# Substitutions in a minibinder against a META domain-containing protein

The target is a META domain-containing protein from an unclassified Sulfuricurvum, and the sequence shown may be one domain of it. The binding site combines strands bearing arginines with a loop rich in methionine.

Target sequence: MMKRIFATMTAALLIGGCSTLQIGSKDPLNGEWKSLSSSATIRFDNGRISGSDGCNRFGSAYISSGDTLMISDKMMSTMMACEPERMKSADQFRHVLMLSKRYRLGEKTLTLLGTSGEILGEFVRIEKQP

Starting design, an 86-residue minibinder: MLVIASLEDFVKEFLRAGGVSEERVEEIMRRAKEKYTDDELVDKLLPLLLERGVEPEEIFPEDPEIRRRNLPRNRELAAEFIRRVL

Modelled complex:
């Protein structure tokens, strides 16, 4: 399709200039996500993953390609002590991250999947108010 | 004995482990928090540890001799952090 489509419209598809649909891509994972099953949160930022596990703040690196997600097992975190139940939940969340090998995105949802496609965790995008 | 009860305390103890005086720690935190939340400060700190392969437990050893031995590295990390947040 032609860049000359800067125009005009024909219906379609490259309304107003092709660059709107073929911009250099930003990782679609980027942003903040809240767990549906705990107080944990995830932030993705172009190869950096961070967030709260419900007790401590954590940080690591990741690579995504297609529906594949690889989170580094070199994860750093703060060292706060929380109630045992919160620490157990936090440990379970970090385990979910380490088992995740694929992901699925909806408009406002993120599902982390294991190697066989098993659902490991479900999250919703945290939206900032305008 | 080190007690870390908050993200802010984690950042402060990291600075102290880098040899930053208590008065300077308070000033750095005041200025940094004008721009960043505590979460954001930790998000800037943890990558520095990752890049050097330094576990948080290695920043805060209880053994004074190990603490002294680690000080030059911890000072470098603290200086870089300060550059990124101020």
């Amino acid at each position: 399709m032609m860049k000359r489509i800067f125009a005009t419209m024909t219906a379609a598809l490259l309304i107003g200039g092709c660059s709107t649909l073929q911009i250099g891509s930003k990782d679609p994972l980027n942003g903040e996500w809240k767990s549906l099953s705990s107080s944990a949160t995830i932030r993705f930022d172009n190869g950096r993953i961070s967030g709260s596990d419900g007790c401590n703040r954590f940080g690591s690196a990741y690579i995504s390609s297609g529906d594949t997600l690889m989170i580094s097992d070199k994860m750093m975190s703060t060292m706060m002590a929380c109630e045992p139940e919160r620490m157990k939940s936090a440990d379970q969340f970090r385990h979910v991250l380490m088992l995740s090998k694929r992901y699925r995105l909806g408009e406002k949802t993120l599902t982390l999947l294991g190697t066989s496609g098993e659902i490991l965790g479900e999250f919703v995008r945290i939206e900032k108010q305008p | 004995m080190l007690v870390i009860a908050s993200l802010e305390d984690f950042v402060k103890e990291f600075l102290r482990a880098g040899g930053v005086s208590e008065e300077r720690v308070e000033e750095i935190m005041r200025r940094a928090k004008e721009k960043y939340t505590d979460d954001e400060l930790v998000d800037k700190l943890l990558p520095l540890l990752l890049e050097r392969g330094v576990e948080p437990e290695e920043i805060f050893p209880e053994d004074p001799e190990i603490r002294r031995r680690n000080l030059p590295r911890n000072r470098e990390l603290a200086a870089e952090f300060i550059r990124r947040v101020l």

All structures and changes in binding described here are computational predictions, not experimental observations.

In the starting design, helix 3 supplies much of the interface. Its D39 and D43 form salt bridges with target R57, its E51 pairs with target R48, and its V42, L46 and L50 lie across the strands and loop. Binder L7 and F10 in helix 1, along with loop residues P56, E57 and F60, meet the target loop between M76 and M80.

## L46→M

L46→M gives a predicted loss relative to the starting design. Leucine at this helix 3 position rests against target F58, M76 and S77, whereas the methionine mutant cannot be placed reliably on the target. Both side chains are hydrophobic, so the branched shape of leucine may matter here. L46 is retained.

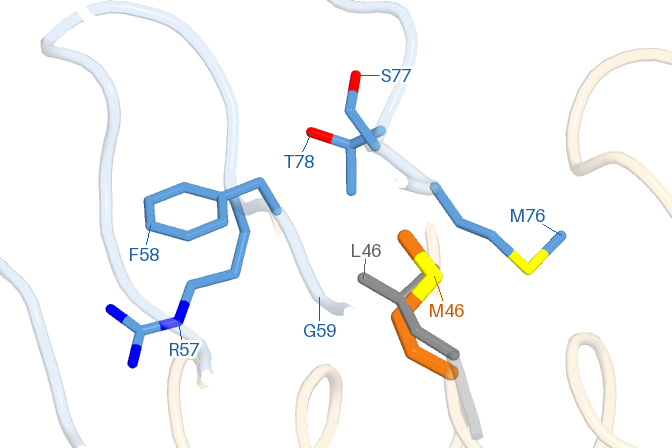
L46→M near target F58, M76 and S77, with the old side chain in gray, the new one in orange and target residues in blue. Here and below, any dashes link polar atoms that lie close in one sampled model; the text counts only contacts that most of the models share.

## L46→Q

L46→Q is computed to be unfavorable, and the starting design remains the best design so far. The leucine contacts with target F58, M76 and S77 give way to an uncertain binding mode. A flexible, polar amide is probably a poor match for this largely nonpolar patch.

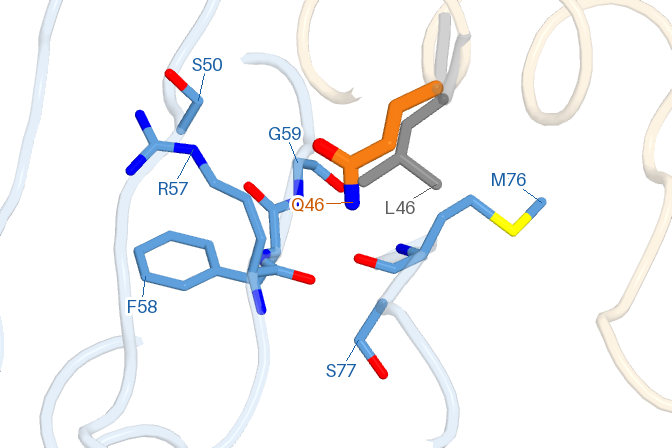
L46→Q laid onto the earlier design's pose, beside target F58, M76 and S77.

## S6→V

The S6→V mutant is expected to be a weaker binder and is set aside. Binder S6, in the loop before helix 1, only grazes target M80, and with valine the complex has no well-defined arrangement. So marginal a contact does not explain the loss, although serine in such a position can stabilize the start of a helix.

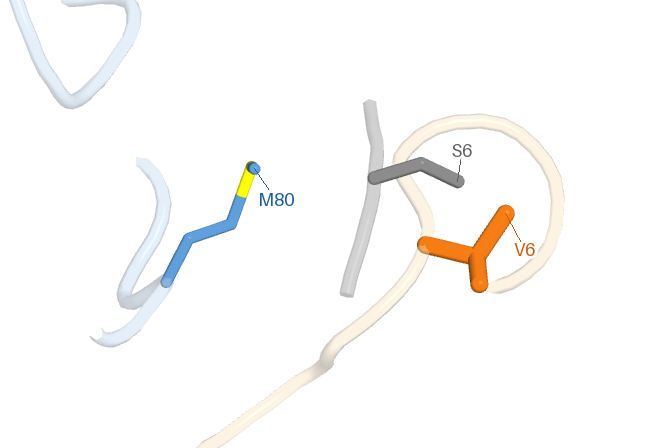
Binder substitution S6→V shown with target M80.

## P47→E

P47→E produces a large predicted gain. Proline in helix 3 hardly reaches target R48, while glutamate lies against that arginine and forms a salt bridge with it. A negative charge near R48 plausibly helps, and removing a proline may also steady the helix. This mutant becomes the best design so far.

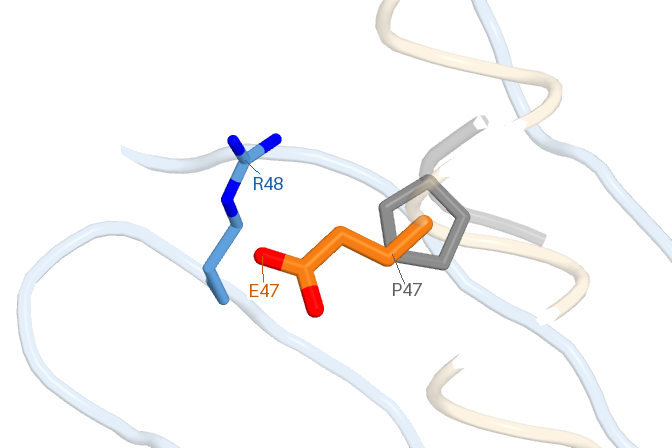
Binder substitution P47→E beside target R48.

## L7→K/L46→R

L7→K/L46→R is computed to be strongly unfavorable and is not carried forward. Binder L7 had contacted target R57 and M80, and binder L46 had covered target F58, M76 and S77. The double mutant has no dependable placement. Positive charges near R57 could cause repulsion while also removing hydrophobic contact, but the two substitutions cannot be judged separately.

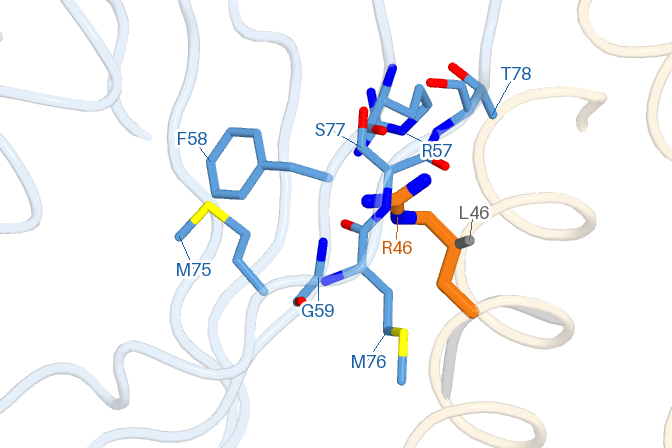
L46→R from the double mutant, overlaid on the earlier pose with target R57, F58, M76 and S77.

## D43→S

A large predicted loss follows from D43→S. The aspartate in helix 3 forms a salt bridge with target R57, and with serine the binder's position becomes uncertain. A short, neutral hydroxyl side chain cannot supply the same charge pairing, which suggests that this bridge anchors the interface. D43 stays.

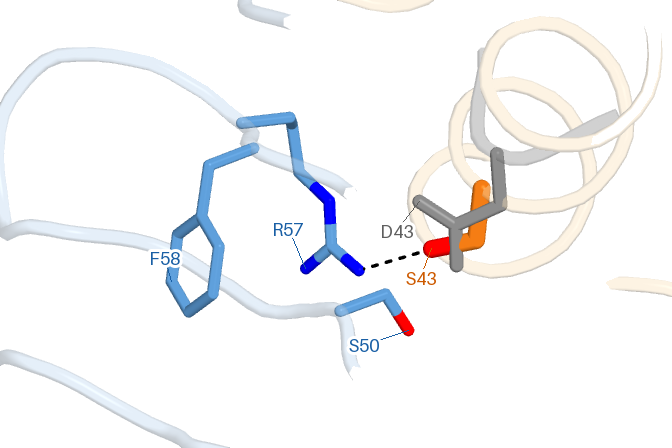
D43→S with target S50, R57 and F58.

## I4→F

I4→F is expected to make a stronger binder. Isoleucine in the N-terminal loop only brushes target M79 and M80. Phenylalanine settles against M79, and its backbone forms a hydrogen bond with the backbone of that methionine. Elsewhere, binder V3 gains contact with target A81, while binder P56 and E57 lose their contacts with target M76 and M79, respectively.

Aromatic rings pair well with methionine, and this one may hold the two loops close enough for their backbones to bond. F4 joins E47 in the best design so far.

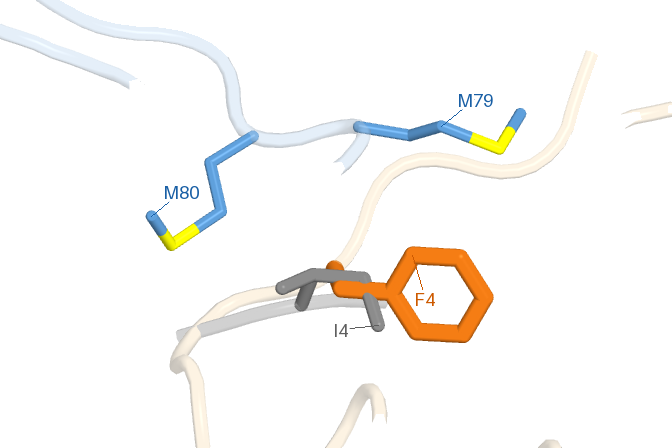
I4→F next to target M79 and M80.

## A5→F/L7→A

The A5→F/L7→A mutant shows a large predicted loss and is discarded. At binder loop position 5, alanine skims target M80, and phenylalanine makes only glancing contact with M80 and A81. At binder position 7, leucine had rested against target R57 and M80, whereas alanine scarcely reaches M80. Losing the bulk of leucine is a likely cause, though neither substitution is tested alone.

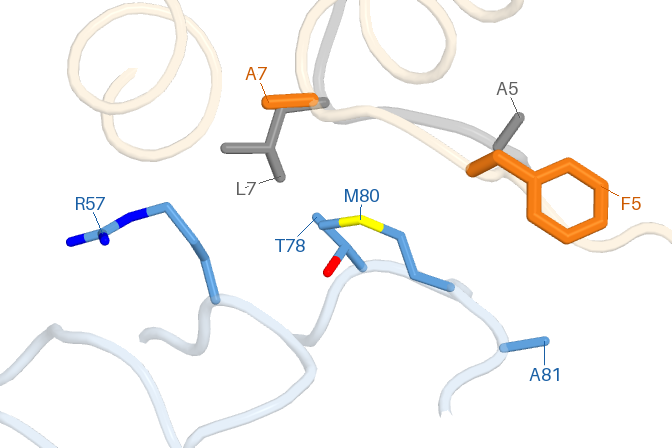
A5→F/L7→A with target R57, T78, M80 and A81.

## V3→E

V3→E is computed to be unfavorable, so valine is kept at this step. In the N-terminal loop, valine contacts target M80 and A81. Glutamate keeps only the A81 contact, while binder P56 regains target M76. One possible reason for the loss is that a charged side chain is poorly suited to this nonpolar end of the site.

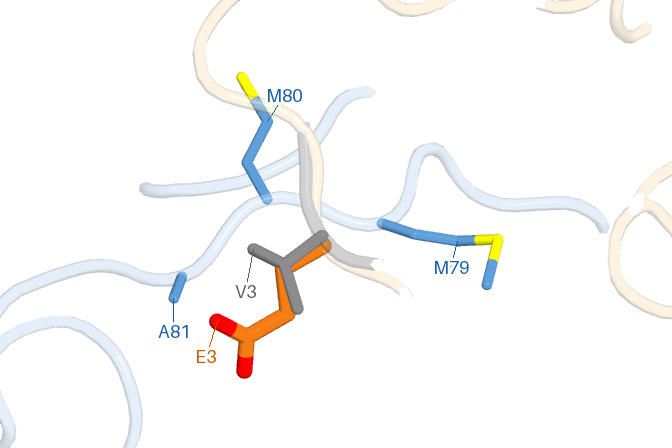
V3→E alongside target M79, M80 and A81.

## P56→K

P56→K leaves predicted binding essentially unchanged. The loop proline contacts target M79, whereas lysine extends along M76, S77 and M79 and donates a hydrogen bond to the S77 backbone. Binder L49 and L50 gain contacts with target M76 and G59, respectively, and binder E55 loses its contact with M76. The added interactions may be offset by greater loop flexibility. The best design so far keeps P56.

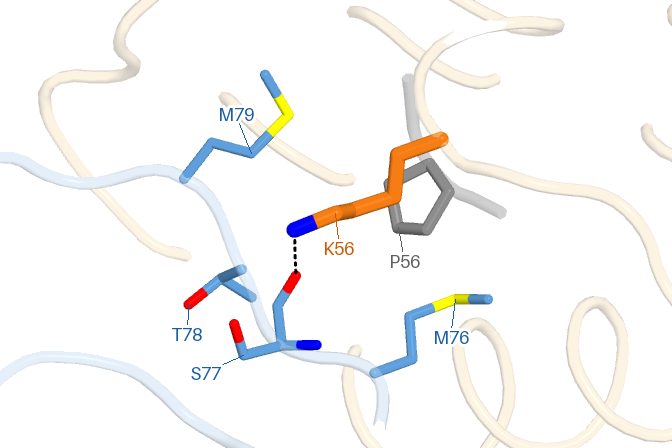
P56→K with target M76, S77, T78 and M79.

## L2→M/A79→E

Together, L2→M/A79→E yield a predicted gain, and both are carried forward. Binder loop residue 2 has only faint contact with target M79 as either leucine or methionine. Binder residue 79, in helix 4, makes no consistent contact with the target before or after. The contacts do not account for the gain, and neither substitution can be credited alone.

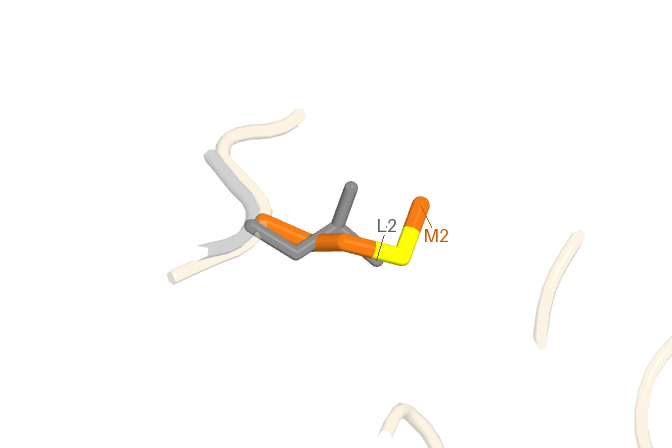
L2→M, with no target residue close enough to be drawn.

## D43→N/P56→I

The D43→N/P56→I mutant is expected to be a much weaker binder and is dropped. Before the change, binder D43 pairs with target R57 and binder P56 lies against target M76 and M79. Afterward, no reliable arrangement emerges. Asparagine keeps roughly the size of aspartate without its charge, so the result agrees with D43→S in pointing to a need for the acid, although the isoleucine may contribute.

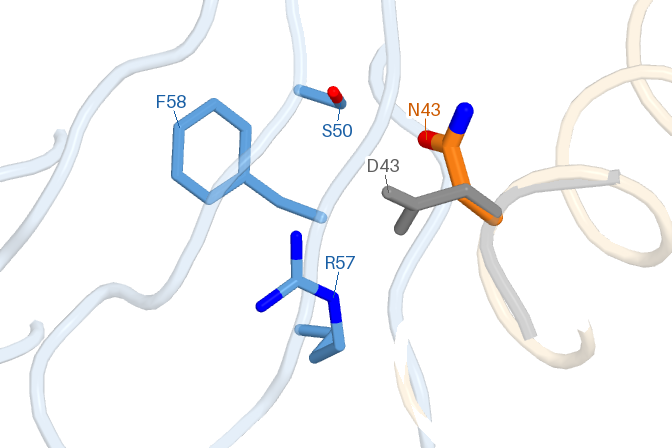
D43→N from the double mutant, superimposed on the earlier pose with target S50, R57 and F58.

## V54→F

V54→F brings a predicted loss. Either side chain at this binder loop position makes only marginal contact with target M76, and in the mutant binder P56 loses its contact with target M79. The larger ring may disturb the loop without adding useful contact of its own. V54 is retained.

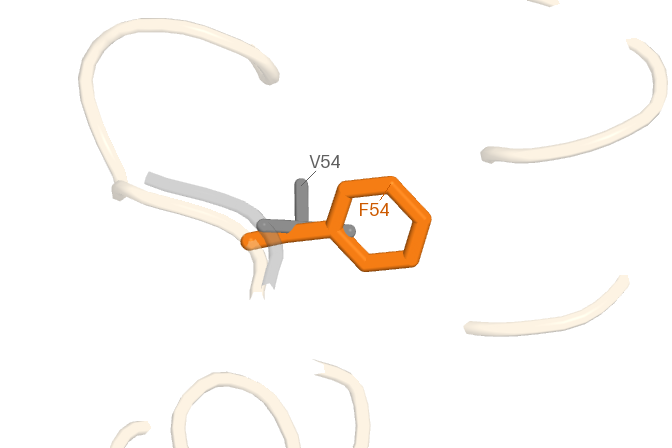
V54→F, with no target residue near enough to appear.

## V3→T/E47→D

V3→T/E47→D is computed to be favorable and becomes the best design so far. Threonine at binder position 3 keeps valine's contact with target A81 but not with M80. Aspartate at binder position 47 only just reaches target R48, giving up the close contact and salt bridge that glutamate made.

These reduced contacts do not explain the gain, and the share of each substitution is unknown. The result does suggest that a direct bridge from position 47 is dispensable. The earlier benefit of P47→E may owe more to nearby negative charge or to the removal of proline.

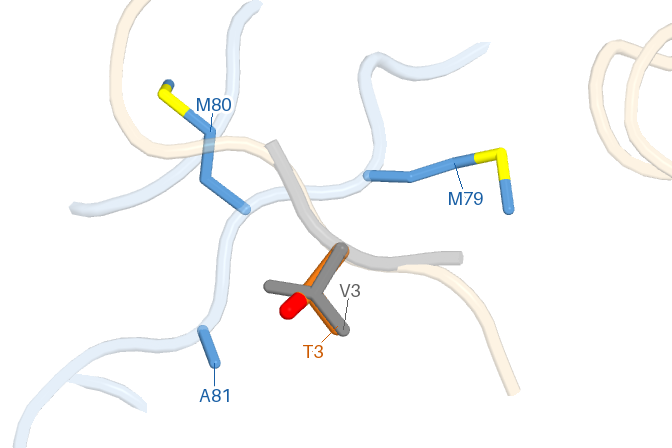
V3→T from the double mutant, with target M79, M80 and A81.

## V42→E

With V42→E, the predicted loss is large. Valine in helix 3 sits against target R57, and the glutamate mutant cannot be positioned with any certainty. Although an acid could in principle pair with arginine, this spot probably lacks room for a longer, charged side chain, and binder D39 and D43 could repel it. V42 stays.

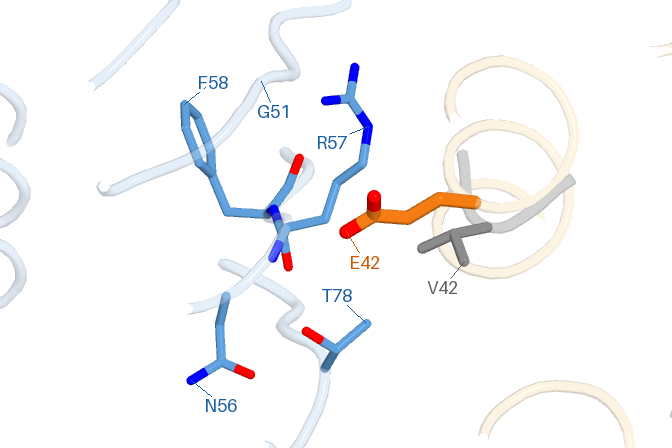
V42→E laid onto the earlier pose, near target N56, R57, F58 and T78.

## L7→I/D39→N

L7→I/D39→N is expected to weaken binding and is not adopted. Leucine in helix 1 contacts target R57, T78 and M80, and isoleucine keeps R57 and M80 but loses T78. In helix 3, asparagine still lies against target R57 but lacks the salt bridge that aspartate formed. The altered branching, the missing charge or both could be responsible.

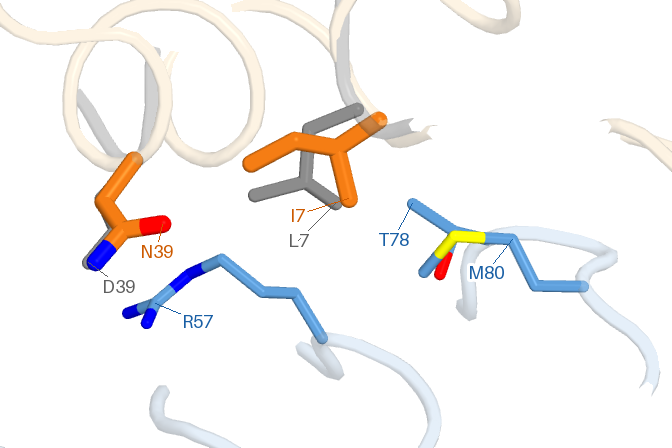
L7→I/D39→N with target R57, T78 and M80.

## Final design and interface preferences

The best design overall carries L2→M/V3→T/I4→F/P47→D/A79→E. It is expected to be a much stronger binder than the starting design, and its interface is predicted with confidence.

Final sequence: MMTFASLEDFVKEFLRAGGVSEERVEEIMRRAKEKYTDDELVDKLLDLLLERGVEPEEIFPEDPEIRRRNLPRNRELAEEFIRRVL

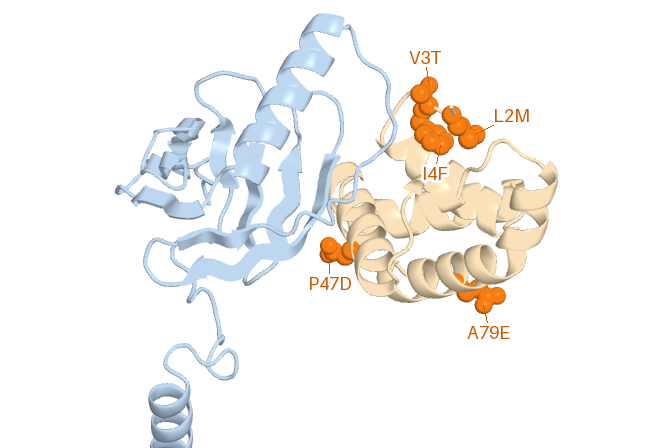
The final complex, with the target in pale blue, the binder in pale orange and side chains that differ from the start as orange spheres.

On the target's strands, the predictions favor surrounding R57 with aspartates at binder positions 39 and 43 and with the nonpolar L7 and V42. Leucine is preferred over methionine or glutamine at binder position 46, against target F58, M76 and S77. Binder L50, which is never varied, extends this surface to target S60 and K74. Near target R48, an acidic residue at binder position 47 is favored over proline, apparently without needing a direct salt bridge.

Along the target's methionine-rich loop, the predictions favor phenylalanine at binder position 4, where side-chain contact and a backbone hydrogen bond both engage target M79. Binder F10, P56 and F60 also gather around that methionine, while binder T3 meets target A81 and binder E55 meets target M76.

The predictions disfavor glutamate at binder position 3, valine at 6 and phenylalanine at 54. The largest computed losses come from mutants that neutralize binder D43, shorten L7 to alanine, or put charged side chains at the hydrophobic positions 7, 42 and 46.